Client: The target is a bacterial DUF3052 domain-containing protein, with this sequence: MIVLFVTERHGLQARLDEVRRGMAQDGGFWVAWPKRASKVPTDITDDVVREVALPSGLVDNKVCAIDEIWSGLRLVIRRENRRPAE

The starting binder is a nanobody: QVQLQESGGGLVQPGGSLRLSCAASGFTSDFFSESWVRQAPGEGREWVSRIHVFIGRTYYADSVKGRFTIARDNVKNTLYLLMDSLKSDDTAVYYCARSVFDFEKGKPKTYWGQGTQVTVSS

This is the structural model for those sequences.
Amino acid sequence: MIVLFVTERHGLQARLDEVRRGMAQDGGFWVAWPKRASKVPTDITDDVVREVALPSGLVDNKVCAIDEIWSGLRLVIRRENRRPAE
Amino acid sequence: QVQLQESGGGLVQPGGSLRLSCAASGFTSDFFSESWVRQAPGEGREWVSRIHVFIGRTYYADSVKGRFTIARDNVKNTLYLLMDSLKSDDTAVYYCARSVFDFEKGKPKTYWGQGTQVTVSS
Repeated sequence: MIVLFVTERHGLQARLDEVRRGMAQDGGFWVAWPKRASKVPTDITDDVVREVALPSGLVDNKVCAIDEIWSGLRLVIRRENRRPAE
Repeated sequence: QVQLQESGGGLVQPGGSLRLSCAASGFTSDFFSESWVRQAPGEGREWVSRIHVFIGRTYYADSVKGRFTIARDNVKNTLYLLMDSLKSDDTAVYYCARSVFDFEKGKPKTYWGQGTQVTVSS
């Protein structure tokens, strides 16, 4: 299970692309970012993660609070972008 | 097999000090928080202090601020609560807890120790 803890939008798409290249077609991974209330500096929000993930063909299928500091969402390959079984 | 085991409780006079320990074993995640929670006789559990290990933030209930210090030895995988200026109101069973997030199930999980008795007797 891969979990990316991120605080900066810069370079995020390249990190998501790297994970996507190595992931199973029906697999997923987590991106975690600080909540606004945590006061940890960040330019990441759930909308930013979704926006950055879309060009990589990734969508979220779960969003939740991880704890009082971190929010997380699970990214999966969009169904139309999955390669067919051999 | 995961386990949390507290130690260091005992009988102490008002104004005295104690150090509680909580040894953790069998855990595999590096992302977690740990807490001290106490329960006085006939009362519900009261949150005392927490440390968020990944970011290193510590938190204290108002009732213990300035008197208690939460600390962690990452090599020994052991959580501490350093208690100073103890008062009769601090008499309770003290539990440690570790909270993790199960990323496969997408939900939190909390593990509890069995507790250690602290008695502050005037």

Where do they meet?

Consultant: On a largely hydrophobic patch of the target, formed by strand residues V3, F5, W30, C64 and W70 and loop residues I66 and I69. That loop also carries the acidic D67 and E68. Numbering is sequential along each chain, with no antibody scheme.

The binder's CDR1 places F31 against the patch, and CDR3 adds F101 and F103. In CDR2, F54 and I55 touch target W70, H52 and R50 engage the acidic pair, and R57 reaches the backbone of target S38. All structures and binding effects here are predictions, not measurements, and may be mistaken.

Client: With that as the baseline, what do F101→G and F103→S do?

Consultant: Predicted binding is greatly reduced. The two rings cover target V3, W30, C64 and I66, which glycine and serine probably cannot do. The variant has no reliable modelled pose.

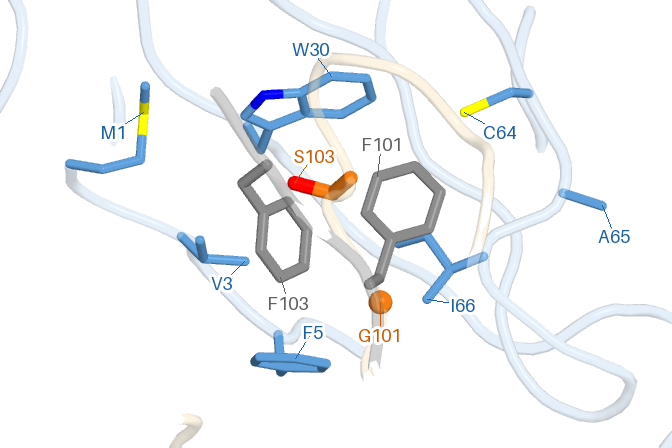
F101→G and F103→S overlaid on the baseline pose near target W30, C64 and I66, with old side chains gray, new ones orange and target residues blue. Here and below, any dashes link polar atoms that lie close in one sampled model; a bond that most other predictions lack is treated as absent in the text.

Client: What about H52→M with R57→I?

Consultant: This underperforms badly in silico, and its placement is uncertain. In the baseline, H52 hydrogen-bonds to target D67 and R57 to the backbone of target S38. Neither nonpolar replacement can donate those bonds, which may explain the drop.

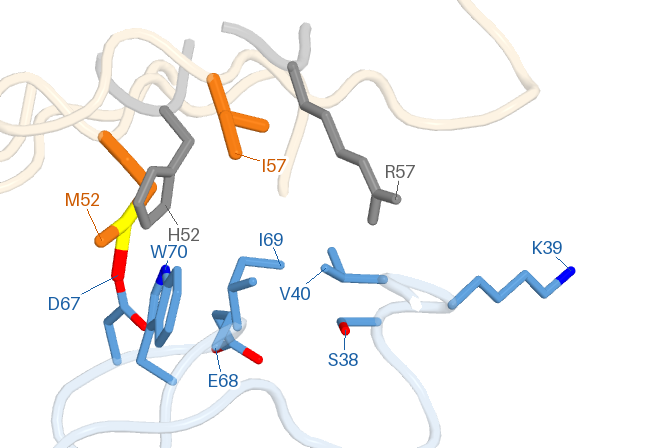
H52→M and R57→I beside target S38, D67 and I69.

Client: And H52→E with F54→I?

Consultant: Predicted binding is sharply reduced, with no dependable pose. Glutamate would put a negative charge beside target D67 and E68, so repulsion is plausible. The binder also gives up a ring against target F5 and W70.

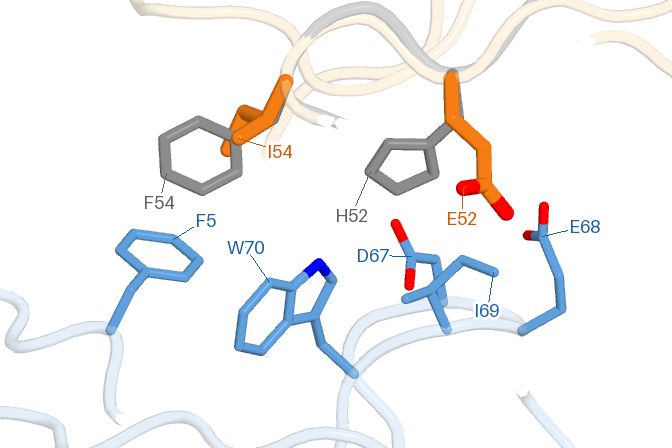
H52→E and F54→I overlaid on the baseline pose near target F5, D67, E68 and W70.

Client: Suppose F54→I comes with F31→Y instead.

Consultant: Predicted binding is improved, and this becomes the baseline. Y31 keeps the ring's contacts with target F5, I66 and W70, and adds hydrogen bonds to D67 and W70. Tyrosine seems suited to this border between nonpolar and polar surface. I54 retains only target F5, and two CDR3 backbone hydrogen bonds disappear. Neither substitution is seen alone, so the credit belongs to the pair.

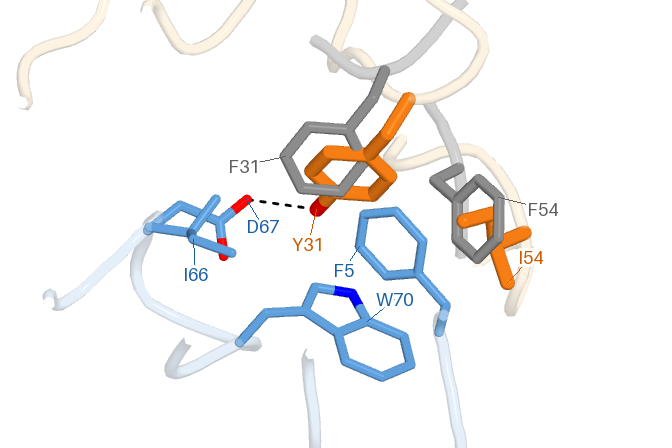
F31→Y and F54→I with target F5, I66, D67 and W70.

Client: How do F101→I and F103→M fare on that baseline?

Consultant: They underperform by a wide margin in silico, leaving no trustworthy pose. Both replacements are hydrophobic, so that property alone appears insufficient over target V3, W30, C64 and I66. Shape probably matters too.

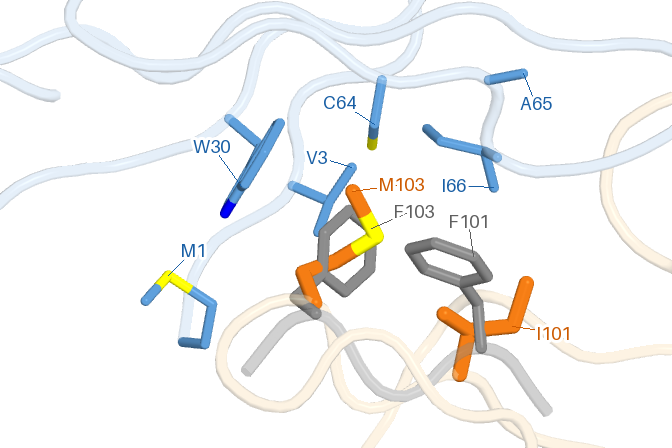
F101→I and F103→M near target V3, W30, C64 and I66.

Client: What happens with H52→W and F103→L?

Consultant: The variant outperforms the baseline in silico and replaces it. Like histidine, W52 hydrogen-bonds to target D67 and lies against E68 and I69, though a bond to E68 goes. L103 keeps target M1, V3 and W30, trading I66 for I2. The pose shifts, and binder F32 takes over Y31's contacts with target F5 and D67. These exchanges don't clearly explain the gain.

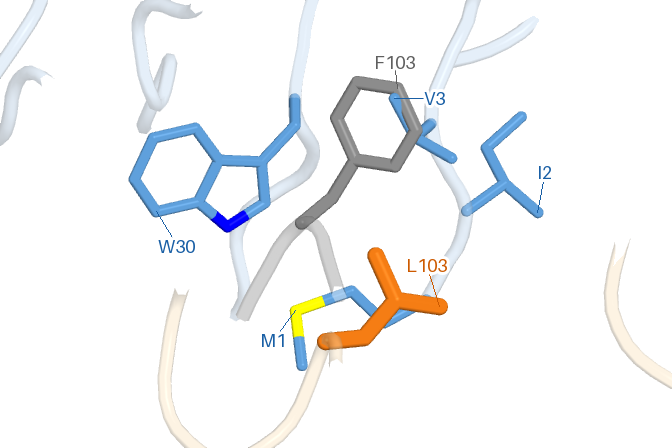
F103→L near target M1, I2, V3 and W30, with the old binder overlaid on the new pose.

Client: And W52→Y, L103→F and G106→I together?

Consultant: Predicted binding is improved, so all three carry forward into the baseline. Where glycine only grazes the target, I106 rests on W30, K62 and C64, plausibly filling unused space. F103 regains target I66, and Y52 hydrogen-bonds to target E68 while lying against D67 and I69. The pose shifts again, with Y31 reclaiming its contacts from binder F32. The individual contributions can't be separated.

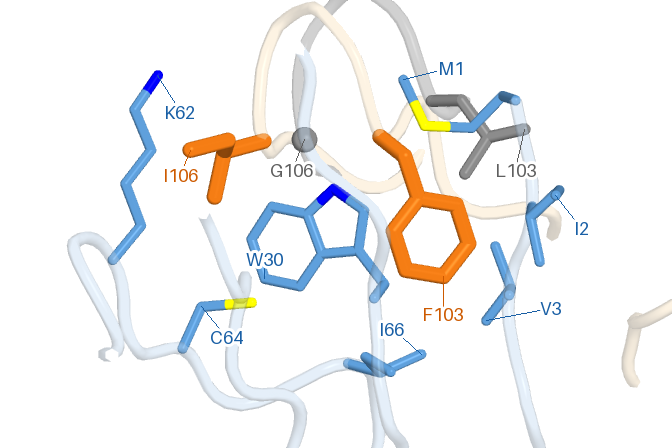
L103→F and G106→I with target V3, W30, K62, C64 and I66.

Client: What do Y52→V and F101→W give?

Consultant: Much reduced predicted binding. V52 touches target I69 but no longer reaches D67 or E68, and binder Y31 loses its bond to target W70. W101 meets the same target residues as phenylalanine, C64 and I66, so its bulk brings no new partner.

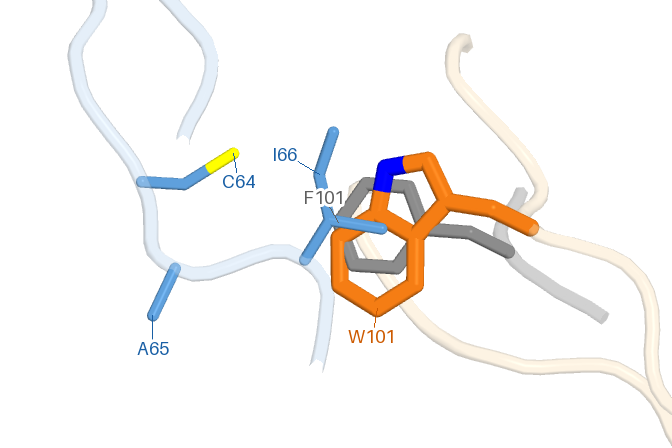
F101→W beside target C64, A65 and I66.

Client: How about R57→L with I106→P?

Consultant: In silico, that pair underperforms heavily. R57 donates hydrogen bonds to the target backbone at S38 and K39; leucine cannot, and sits against target W70 instead. Proline gives up target W30, K62 and C64 and merely brushes A65. In the shifted pose, binder Y31 also loses both its previous hydrogen bonds.

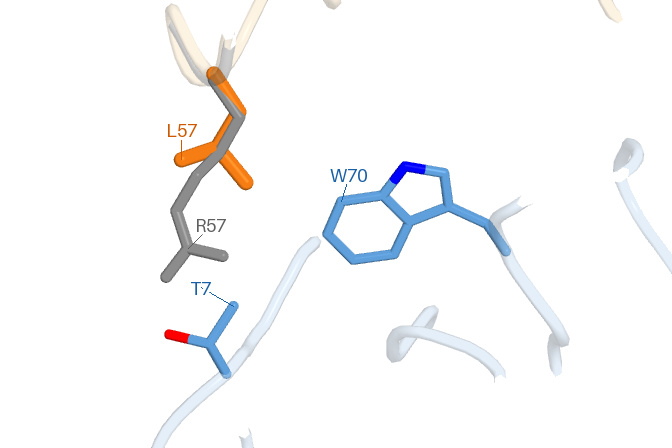
R57→L near target T7 and W70, with the old binder overlaid on the new pose.

Client: Consider Y31→F, Y52→M and I54→G.

Consultant: Predicted binding is strongly reduced. Without the two tyrosines, their hydrogen bonds to target D67, E68 and W70 vanish. F31 keeps only target F5, M52 only target I69, and G54 makes no lasting contact. Polar and nonpolar losses probably both count.

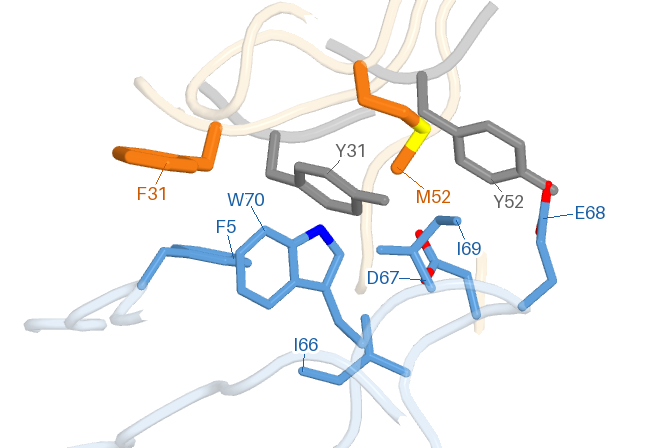
Y31→F and Y52→M with target F5, D67, E68, I69 and W70.

Client: What if Y31→F comes with R57→Y and E104→L?

Consultant: That variant markedly underperforms in silico. F31 again holds only target F5. Y57 lies against target V40 and I69 but lacks arginine's backbone bonds. L104 settles against target M1, and binder Y52 gains contacts, apparently without making up the difference.

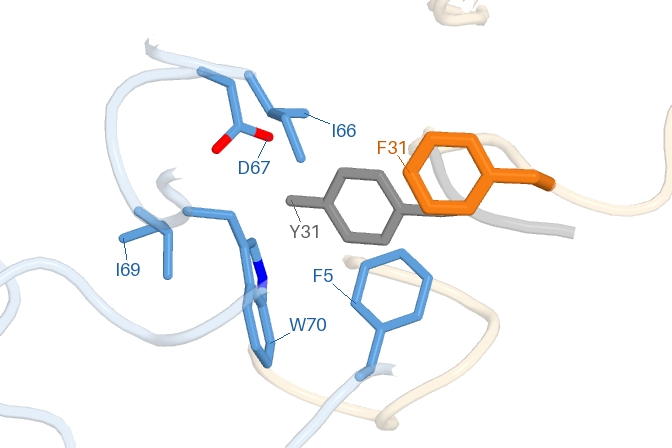
Y31→F beside target F5, I66, D67 and W70.

Client: And Y31→R, R57→P and F103→M?

Consultant: Predicted binding is greatly reduced, and the pose is too uncertain to read. Two rings leave the hydrophobic patch, while proline cannot bond to target S38 and K39 as arginine does. Any of these could be responsible.

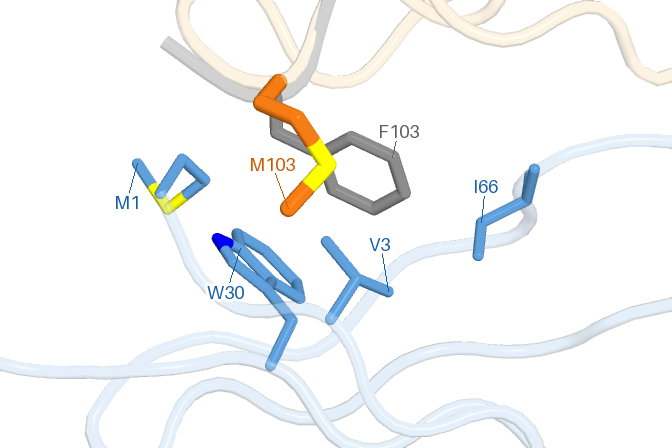
F103→M overlaid on the baseline pose near target V3, W30 and I66.

Client: What comes of Y31→I with I54→M?

Consultant: A large reduction in predicted binding. M54 preserves the contact with target F5, but I31 has no stable hold on the target, which suggests position 31 is the main cost. Binder F32 moves onto target F5 and I66, while R57 loses target K39 and V40.

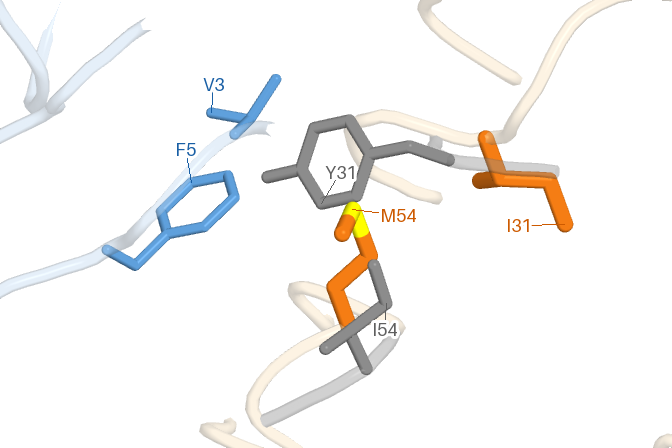
Y31→I and I54→M near target V3 and F5, with the old binder overlaid on the new pose.

Client: How does Y52→R with R57→L compare?

Consultant: It underperforms severely in silico, even though R52 forms salt bridges with target D67 and E68. Tyrosine's packing is gone, and L57 touches target I69 in place of bonding to S38 and K39. Exposed salt bridges often yield little because water competes for the charges, which may apply here.

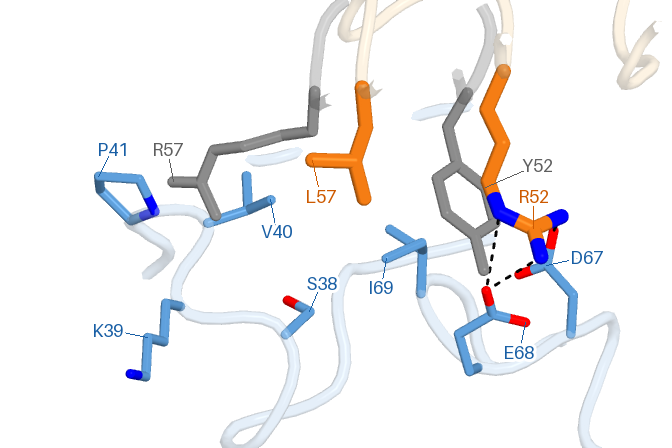
Y52→R and R57→L with target S38, K39, D67, E68 and I69.

Client: And Y52→H with F103→Y?

Consultant: Predicted binding is much reduced. H52 keeps only target I69. Y103 hydrogen-bonds to the backbone of target M1 but leaves W30 and I66, perhaps because its hydroxyl draws the ring off that nonpolar surface. Binder Y31 also loses target F5 and D67.

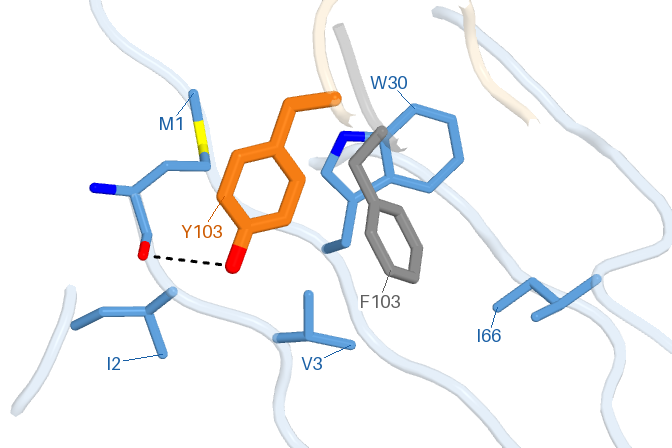
F103→Y near target M1, V3, W30 and I66.

Client: What about pairing Y52→H with Y31→K?

Consultant: The pair substantially underperforms in silico. H52 still bonds to target E68 and touches I69, but K31 retains only target F5, with no salt bridge to D67. A flexible, charged chain seems a poor replacement for the ring against target I66 and W70.

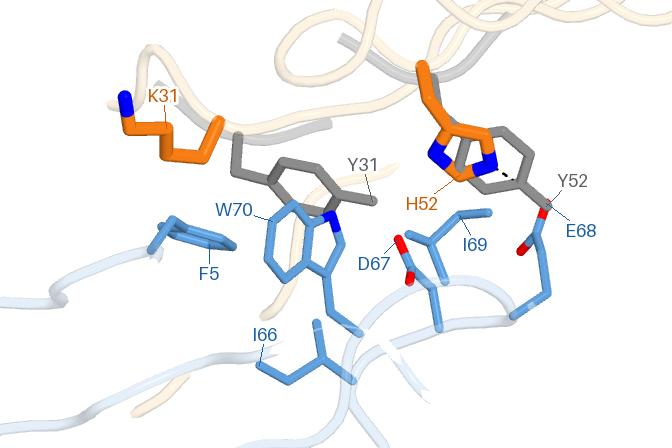
Y31→K and Y52→H with target F5, I66, D67, E68 and W70.

Client: And Y31→K with Y52→R?

Consultant: Predicted binding is steeply reduced, and no credible pose emerges. Positive charges might seem a match for target D67 and E68, but they apparently cannot replace the tyrosines' combination of packing and hydrogen bonding.

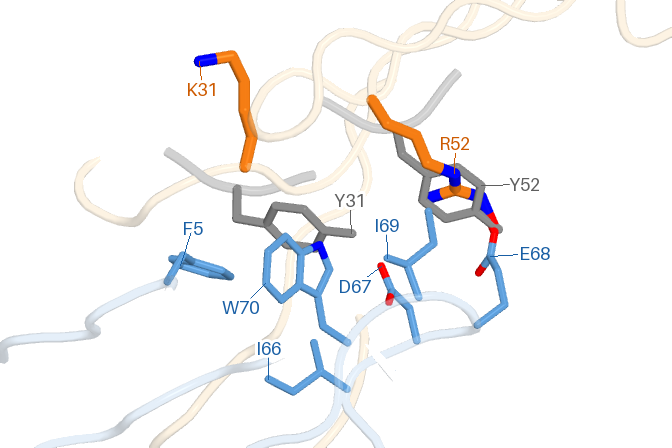
Y31→K and Y52→R near target F5, D67, E68 and I69.

Client: What do Y52→L and F103→W do?

Consultant: They underperform by a long way in silico. L52 keeps target I69 but loses D67 and E68. W103 keeps target V3, W30 and I66 and adds M1, so the visible loss is at position 52, although a poor fit of the larger ring can't be excluded.

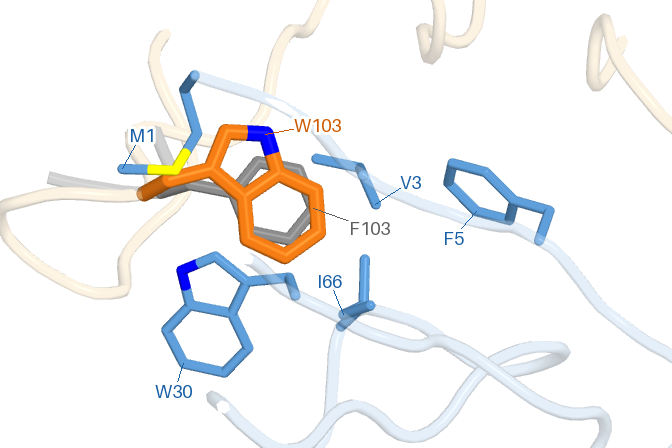
F103→W beside target M1, V3, W30 and I66.

Client: How about Y31→M with Y52→H?

Consultant: Predicted binding is reduced, though not drastically. H52 maintains the hydrogen bond to target E68, and binder I54 picks up target W70. M31 touches only target F5, so tyrosine's missing bonds and broader packing are a likely cost.

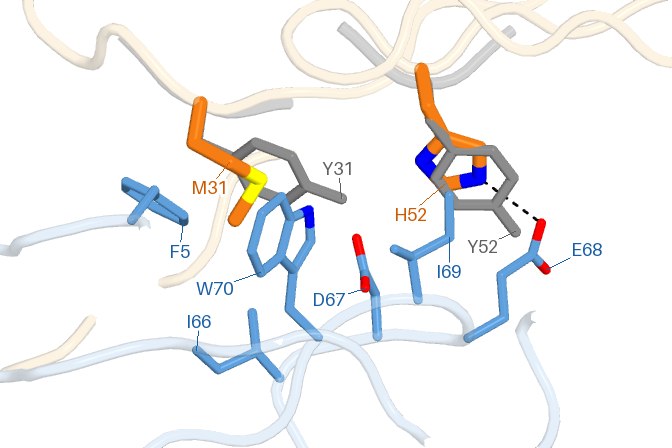
Y31→M and Y52→H with target F5, D67, E68 and W70.

Client: Which design ranks best overall?

Consultant: The baseline carrying F31→Y, H52→Y, F54→I and G106→I. It far outperforms the start in silico, and its interface is modelled with confidence. Its sequence is: QVQLQESGGGLVQPGGSLRLSCAASGFTSDYFSESWVRQAPGEGREWVSRIYVIIGRTYYADSVKGRFTIARDNVKNTLYLLMDSLKSDDTAVYYCARSVFDFEKIKPKTYWGQGTQVTVSS

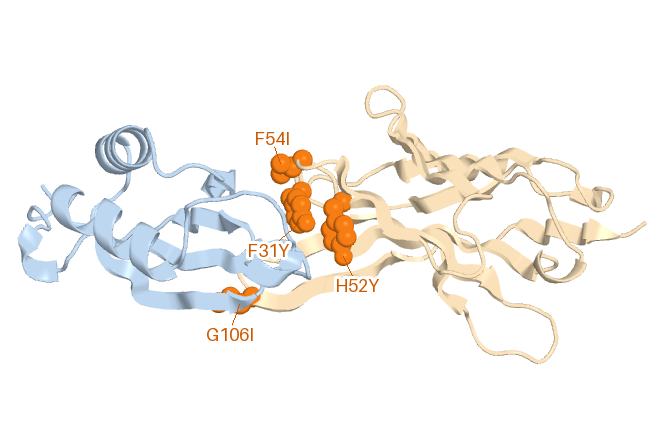
The whole final complex, with the target pale blue, the binder pale orange and side chains that differ from the start as orange spheres.

Client: So what does this target want from a binder?

Consultant: The predictions favor hydrophobic cover over the strands, with hydrogen bonds around the edge. At binder positions 31 and 52 they favor tyrosine, which does both jobs: Y31 lies on target F5 and I66 while bonding to D67 and W70, and Y52 lies on target I69 while bonding to E68. Histidine and tryptophan, also rings that can donate a hydrogen bond, appear at 52 in earlier baselines. At 57 they favor arginine, which reaches the target backbone at S38 and K39.

The nonpolar cover comes from F101 on target C64 and I66, F103 on target V3, W30 and I66, and I106 on target W30, K62 and C64. Leucine at 103 also features in one improved variant. In CDR2, I54 meets target F5, and I55 meets target V40, I69 and W70.

The predictions disfavor variants with charged or aliphatic residues at 31 or 52, replacements for R57 or F101, a hydroxyl at 103, or proline at 106. Because every variant combines substitutions, these preferences are inferred from patterns across the series.